The target is a DUF1667 domain-containing protein from Bacillota.

Target sequence: MKLTCIVCPLGCDIEIEEDDGKILNISGYNCPRGKLFAQTEFFNPQRMVTTIVSLDGADHPYLPVISDGEVPKKKLKHCIELLKTTRVQAPVTMGDIVLENILDTGINIIAAKTATLEK

Starting nanobody, numbered sequentially along the chain: QVQLVETGGGLVQPGGSLKLSCAASGSIDSIISMGWYRQAPGKQRELVATMISNGSPYSEDSVKGRFTISRDNAKNTVYLQMNSLKPEDTAVYYCNAYVRSGLVKMYWGQGTQVTVSS

Co-folded model of the target and the binder:
Amino acid sequence: MKLTCIVCPLGCDIEIEEDDGKILNISGYNCPRGKLFAQTEFFNPQRMVTTIVSLDGADHPYLPVISDGEVPKKKLKHCIELLKTTRVQAPVTMGDIVLENILDTGINIIAAKTATLEK
Amino acid sequence: QVQLVETGGGLVQPGGSLKLSCAASGSIDSIISMGWYRQAPGKQRELVATMISNGSPYSEDSVKGRFTISRDNAKNTVYLQMNSLKPEDTAVYYCNAYVRSGLVKMYWGQGTQVTVSS
Repeated sequence: MKLTCIVCPLGCDIEIEEDDGKILNISGYNCPRGKLFAQTEFFNPQRMVTTIVSLDGADHPYLPVISDGEVPKKKLKHCIELLKTTRVQAPVTMGDIVLENILDTGINIIAAKTATLEK
Repeated sequence: QVQLVETGGGLVQPGGSLKLSCAASGSIDSIISMGWYRQAPGKQRELVATMISNGSPYSEDSVKGRFTISRDNAKNTVYLQMNSLKPEDTAVYYCNAYVRSGLVKMYWGQGTQVTVSS
């Protein structure tokens, strides 16, 4: 993992050697604050949530959804498991909130596509 | 309308046990998940444990092995068995649920105080 330190004007190029979520080594920093910055960025990675939910009342059984911001990586598996059991009723418009404040992150899951009622 | 009703908080000595209970009632089409968050004084609210409707449990690392979440589907009730309690577990514990009642919405209980002290 490679980072540019933003703590001071030097802009150090930091390299983190890691294995399975553990830091093995941090190099390239020139001050204690640079090391701390690297540890913080490593332990709190963020990701967008993109997946599908079950869809009722349309001519297809799934609705693509996306988060409207990033969530902590450590919560991602739980987000996906929660969304696998979530059902949405057509009609739904792109951008509609499907699930509010996922796992108390302040981030919503929204419809990535419009789905109309089946005739 | 959905209501979450919590019971089981209290004062306990370190090493002791408590069992929290939360029941959901009202207009419920389905429960997507139920679980527990906690907020200690001066700290942000954090997830403790949750049970997804497919039976998948999740627990925060600091409580794994000590706290067990379980569910009674017939009663729409979730339980948190808290063992080997430590002073750092002192917090207000909130029931939390995602419930489909037309739309899927997030609901909170009123909170129950858990205090672990000698």

All structures here are computed, and every binding outcome is predicted from them rather than measured.

## Step 1: p.Asn54Thr

With p.Asn54Thr in place, predicted binding is weaker than for the starting design. The binder's Asn54, in CDR2, rests against target Thr85. The threonine variant cannot be placed reliably on the target, so contacts do not explain the loss.

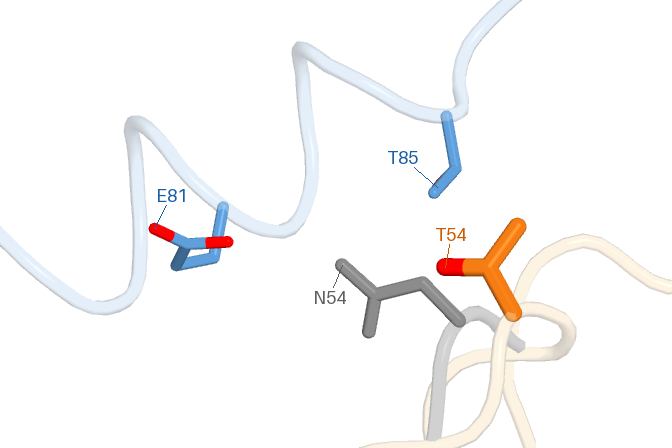
The p.Asn54Thr swap near target Glu81 and Thr85, with the old side chain gray, the new one orange and target residues blue. The close-ups each come from a single predicted structure, whose polar contacts are dashed; the text follows the consensus of the predictions, so the two can differ.

## Step 2: p.Ser53Asp

Carrying p.Ser53Asp, the binder is predicted to bind less well than the current lead, still the starting design. Its CDR2 Ser53 only grazes target Thr85. Aspartate adds bulk and charge, but the modelled complex is too uncertain to show what they do.

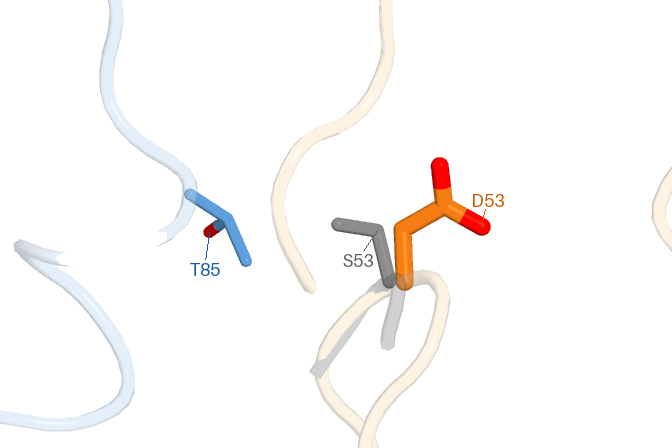
The p.Ser53Asp swap beside target Thr85.

## Step 3: p.Ser53Ala

As long as p.Ser53Ala is included, the binder is expected to underperform the current lead. Again, no dependable binding arrangement emerges. Alanine merely removes the hydroxyl, which suggests that serine may help shape the binder's own loop.

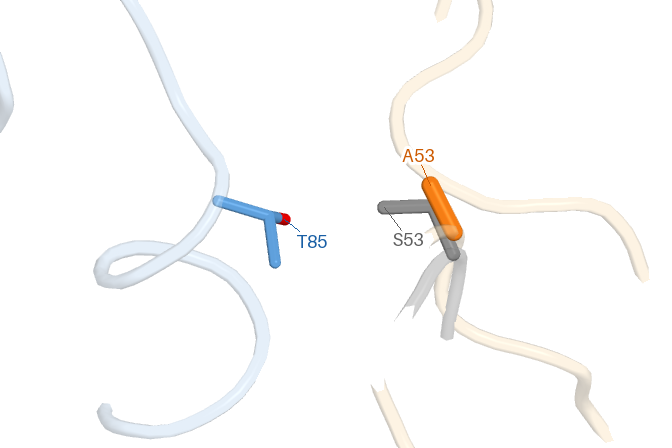
The p.Ser53Ala swap beside target Thr85.

## Step 4: p.Met106Gln

The affinity prediction for p.Met106Gln is a large improvement over the current lead. In the binder's CDR3, Met106 lies against target Asn101 and Asp104. Glutamine instead settles against target Glu100 and Asn101, hydrogen-bonding to both the side chain and backbone of Asn101, while its own backbone bonds to Glu100.

An amide probably suits this polar loop better than a greasy methionine, enough to outweigh a lost hydrogen bond from binder Tyr37 to the backbone of target Leu103. The swap is kept.

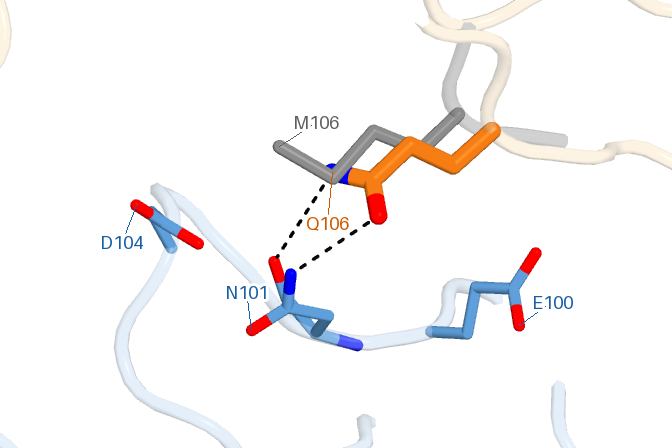
The p.Met106Gln swap with target Glu100, Asn101 and Asp104.

## Step 5: p.Gln106Glu

Applied to the new lead, p.Gln106Glu yields a much looser predicted binder. Glutamate still touches target Glu100 and Asn101 and bonds to the latter, but the hydrogen bonds involving backbone disappear. Its side chain cannot donate as an amide does, and its negative charge likely repels target Glu100. The binder keeps Gln106.

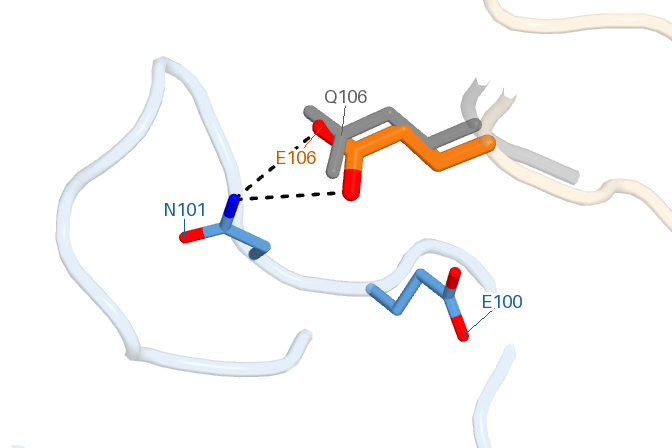
The p.Gln106Glu swap with target Glu100 and Asn101.

## Step 6: p.Thr50His

With p.Thr50His in place, computed binding is about the same as for the current lead. The binder's CDR2 Thr50 touches His78 on a target helix. Histidine keeps that contact, adds a hydrogen bond to it and reaches target Leu82. The cost of burying a polar ring may cancel these gains, and the swap is not adopted.

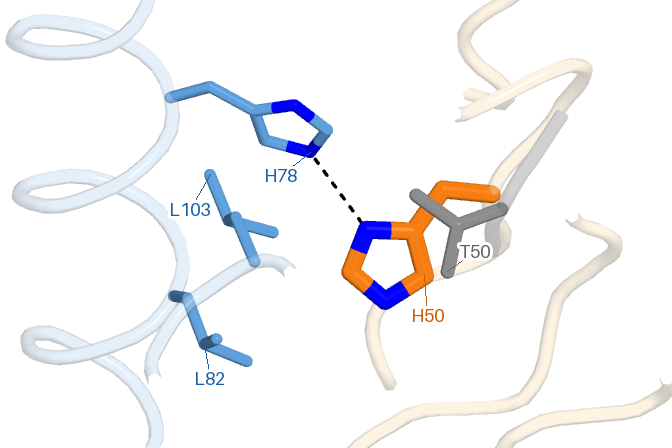
The p.Thr50His swap with target His78, Leu82 and Leu103.

## Step 7: p.Gly102Lys

Carrying p.Gly102Lys, the binder improves on the current lead in predicted binding. Its CDR3 Gly102 has no lasting target contact, whereas lysine lies along target Gln89 and Pro91, pairs backbone to backbone with Gln89 and hydrogen-bonds to the backbone of Pro91.

Its neighbours engage too: binder Arg100 bonds to the backbone of target Arg87, binder Leu103 meets target Val88, and binder Val104 pairs backbones with target Val98. Binder Tyr98 loses its bond to the backbone of target Glu100. The gain may therefore reflect a better-seated loop more than the added charge. Lys102 joins Gln106 in the lead.

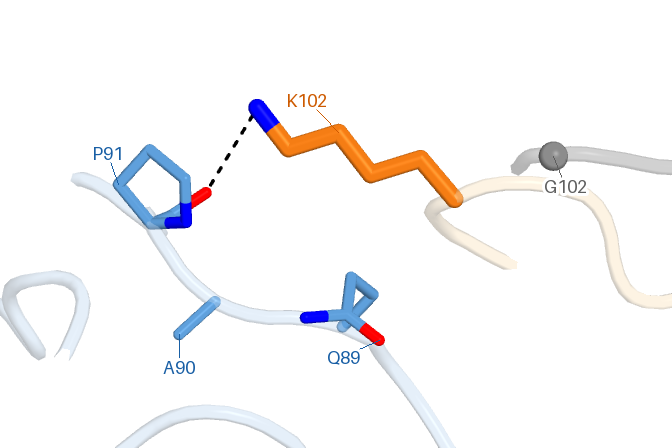
The p.Gly102Lys swap with target Gln89, Ala90 and Pro91.

## Step 8: p.Tyr58Leu

As long as p.Tyr58Leu is included, the binder is expected to track the current lead closely. Either residue at this CDR2 position leans on target His78 and Glu81, so the aromatic ring seems dispensable. Other contacts trade off: among them, binder Ser53 gains a bond to the backbone of target Thr85, while binder Thr50 leaves target His78. The lead retains tyrosine.

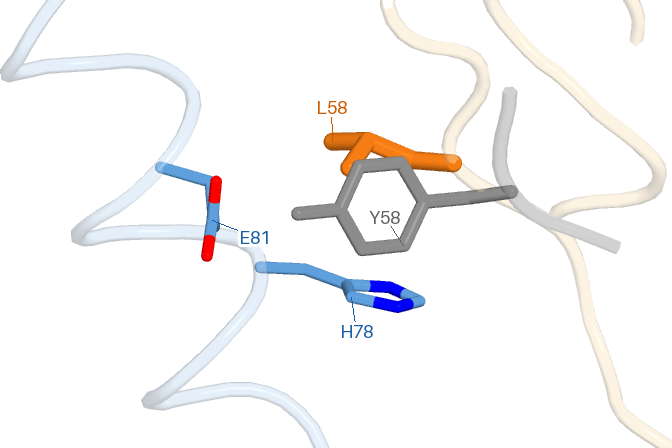
The p.Tyr58Leu swap with target His78 and Glu81.

## Step 9: p.Tyr98Val

The affinity prediction for p.Tyr98Val is a steep decline from the current lead. The binder's CDR3 Tyr98 nestles against target Leu82 and Leu99 and hydrogen-bonds to the backbone of target Asn101 and Leu103. Valine, short and nonpolar, only brushes Leu99.

The binder shifts, bringing its Ile32 onto target Leu82 and Thr85 and its Leu47 onto target Leu103. Meanwhile binder Tyr37 leaves target Leu103, binder Thr50 leaves target His78, and the salt bridge from binder Arg45 to target Asp104 breaks. The swap is dropped.

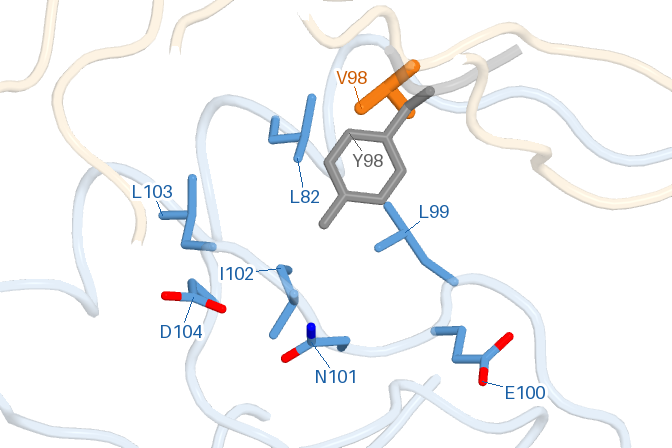
The p.Tyr98Val swap with target Leu82 and Leu99 through Asp104.

## Step 10: p.Tyr98Ala

Applied to the current lead, p.Tyr98Ala yields a looser binder in the prediction. Alanine holds no stable contact with the target, and the binder shifts much as it does with valine. New contacts from its Ile32 and Leu47 apparently cannot replace the ring and hydroxyl.

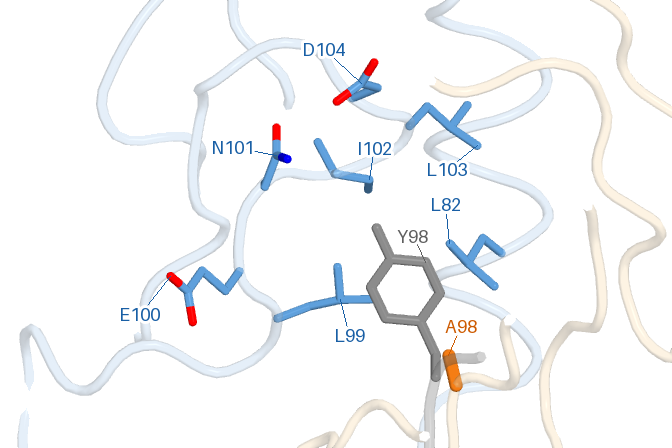
The p.Tyr98Ala swap with target Leu82 and Leu99 through Asp104.

## Step 11: p.Tyr98Gln

With p.Tyr98Gln in place, modelled binding is weaker than for the current lead. Glutamine can form hydrogen bonds, yet here it only skims target Leu82, Leu99 and Glu100 and does not reproduce tyrosine's bonds. A polar group seems insufficient without a rigid ring to position it.

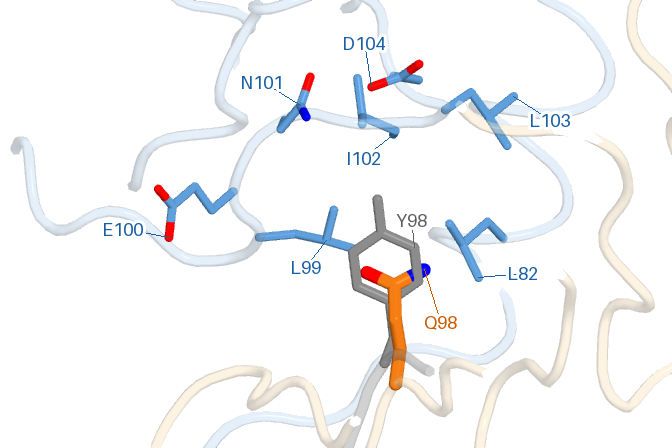
The p.Tyr98Gln swap with target Leu82 and Leu99 through Asp104.

## Step 12: p.Asn54Asp

Carrying p.Asn54Asp, the binder is essentially unchanged from the current lead in predicted binding. Aspartate sits against target Thr85 just as asparagine does. Given threonine's poorer result in the starting design, shape may matter more than charge here. Asparagine stays.

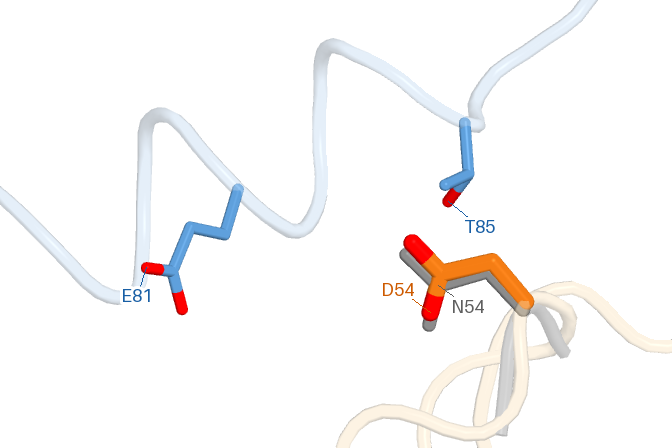
The p.Asn54Asp swap near target Glu81 and Thr85.

## Step 13: p.Val104Ile

As long as p.Val104Ile is included, the binder is expected to fall short of the current lead. Isoleucine preserves this CDR3 position's backbone pairing with target Val98 and contact with target Leu99, and also reaches target Thr86 and Val88. Binder Tyr98 regains its bond to the backbone of target Glu100, but binder Lys102 no longer lies against target Gln89. The extra bulk may unsettle the loop, though the contacts give no clear explanation.

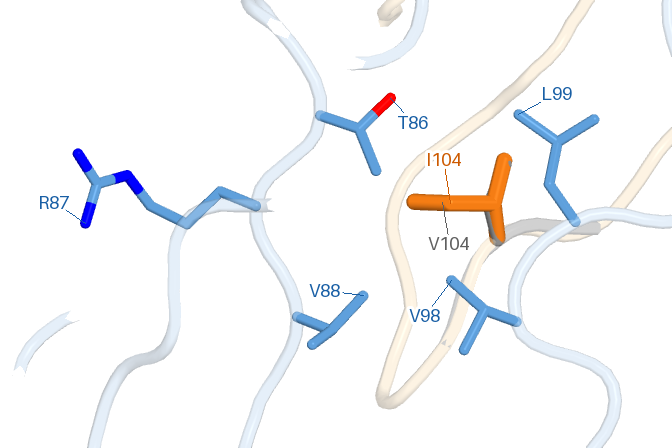
The p.Val104Ile swap with target Thr86, Val88, Val98 and Leu99.

## Step 14: p.Tyr98Ser

The affinity prediction for p.Tyr98Ser is a sharp drop from the current lead. Serine offers a hydroxyl but is probably too short to reach the backbone that tyrosine binds, and it makes no persistent target contact. The binder shifts, again losing the contacts given up in step 9.

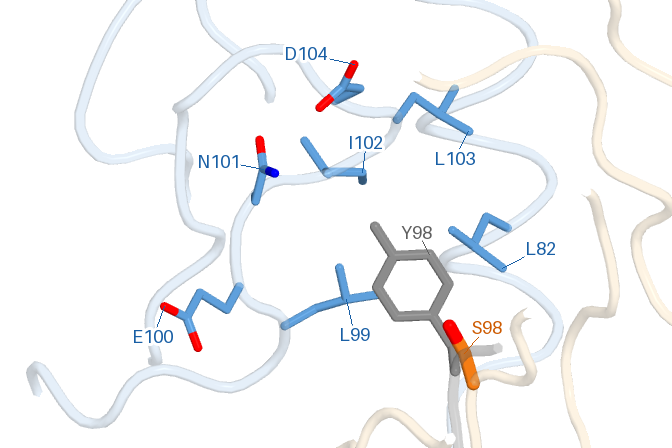
The p.Tyr98Ser swap with target Leu82 and Leu99 through Asp104.

## Step 15: p.Gln106Ala

Applied to the current lead, p.Gln106Ala yields a far looser predicted binder. Glutamine's hydrogen bonds to target Glu100 and Asn101 vanish, leaving a faint touch on Glu100. Binder Ile32 and Lys102 also lose their packing against target Thr86 and Gln89, respectively. This suggests that the benefit in step 4 comes from adding the amide, not simply from removing methionine.

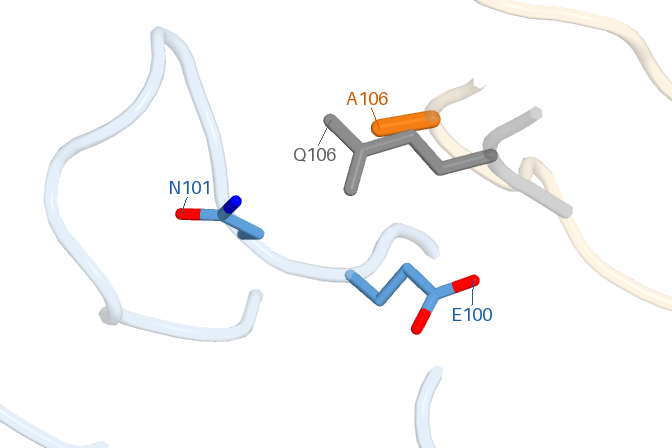
The p.Gln106Ala swap with target Glu100 and Asn101.

## Step 16: p.Ser53Thr

With p.Ser53Thr in place, computed binding is much weaker than for the current lead. Serine's light touch on target Thr85 is lost, binder Asn54 also leaves Thr85, and binder Gln106 fits less closely against target Asn101. Since aspartate and alanine fare poorly too, the loop may need both a hydroxyl and a small, unbranched side chain.

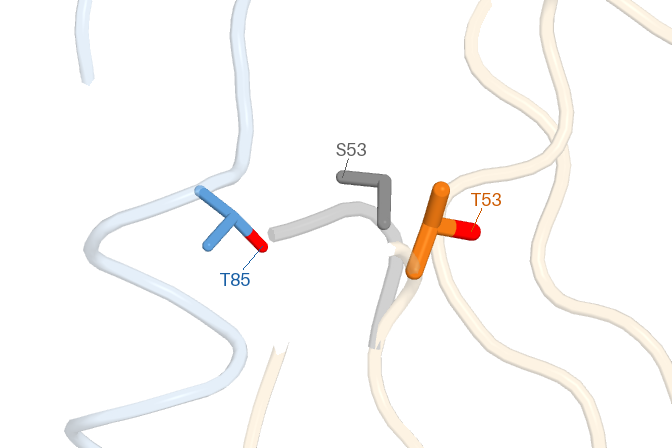
The p.Ser53Thr swap beside target Thr85.

## Step 17: p.Tyr98Ile

Carrying p.Tyr98Ile, the binder is impaired in predicted binding relative to the current lead. Isoleucine makes only glancing contact with target Leu82, and its side chain cannot replace tyrosine's hydrogen bonds. Hydrophobic bulk alone appears inadequate, so tyrosine remains.

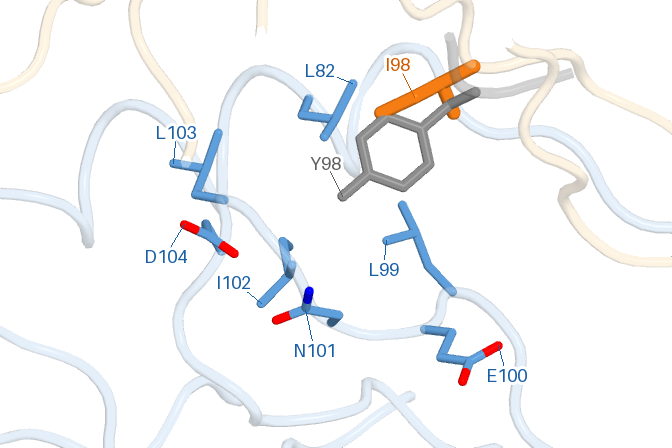
The p.Tyr98Ile swap with target Leu82 and Leu99 through Asp104.

## Step 18: p.Arg100Asn

As long as p.Arg100Asn is included, the binder is expected to outbind the current lead. Its CDR3 Arg100 forms a salt bridge with target Asp56 but also lies against the like-charged target Arg87. Asparagine gives up the bridge, keeps the contact and backbone bond with Arg87, and adds contact with target Thr86 and a bond to the backbone of target Thr85. Less repulsion and a closer fit plausibly explain the gain.

The binder also shifts: its Ile32 and Leu47 gain contacts, while its Tyr37, Arg45 and Thr50 lose those described in step 9. Because this rearrangement accompanies an improvement here, the declines at binder position 98 probably stem from losing tyrosine itself. The swap is kept.

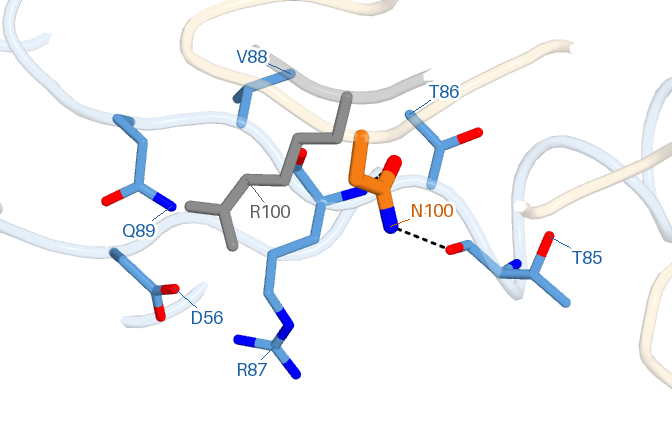
The p.Arg100Asn swap with target Asp56 and Thr85 through Gln89.

## The resulting design

The best design carries p.Arg100Asn/p.Gly102Lys/p.Met106Gln. It is predicted to bind far better than the starting nanobody, with a confidently modelled interface.

Final sequence: QVQLVETGGGLVQPGGSLKLSCAASGSIDSIISMGWYRQAPGKQRELVATMISNGSPYSEDSVKGRFTISRDNAKNTVYLQMNSLKPEDTAVYYCNAYVNSKLVKQYWGQGTQVTVSS

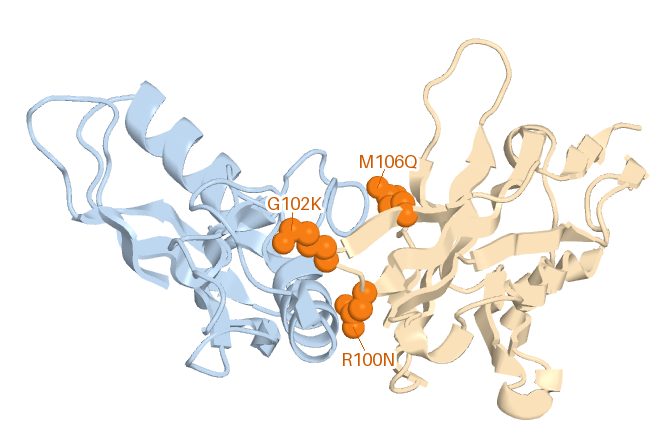
The whole final complex, with the target pale blue, the binder pale orange and side chains that differ from the start as orange spheres.

## What this target wants

The predictions favor a CDR3 that hydrogen-bonds to exposed target backbone while covering nearby hydrophobic residues. Binder position 98 prefers tyrosine, whose ring and hydroxyl serve both purposes around target Leu99 through Asn101. Position 100 does better with a short, neutral amide beside target Arg87, and position 102 with lysine along target Gln89 and Pro91. Binder Leu103 covers target Val88, Val92 and Val98, and binder Val104 pairs with the backbone of target Val98. Glutamine is the best residue tried at binder position 106, although its contacts are not evident after the final shift.

Outside CDR3, binder Ile32, Ile52 and Tyr58 give the target's helical surface hydrophobic partners, and binder Leu47 meets target Leu103 and Asp104. Binder Glu60 and Asp61 form salt bridges with target Lys75 and Lys74, respectively, though no swap tests them. Binder positions 50, 54 and 58 tolerate histidine, aspartate and leucine, respectively, without predicted gain.

On the binder, the predictions argue against replacing Tyr98 or Ser53, putting threonine at 54, enlarging Val104 to isoleucine, or exchanging the amide at 106 for a methyl group or for a negative charge facing target Glu100.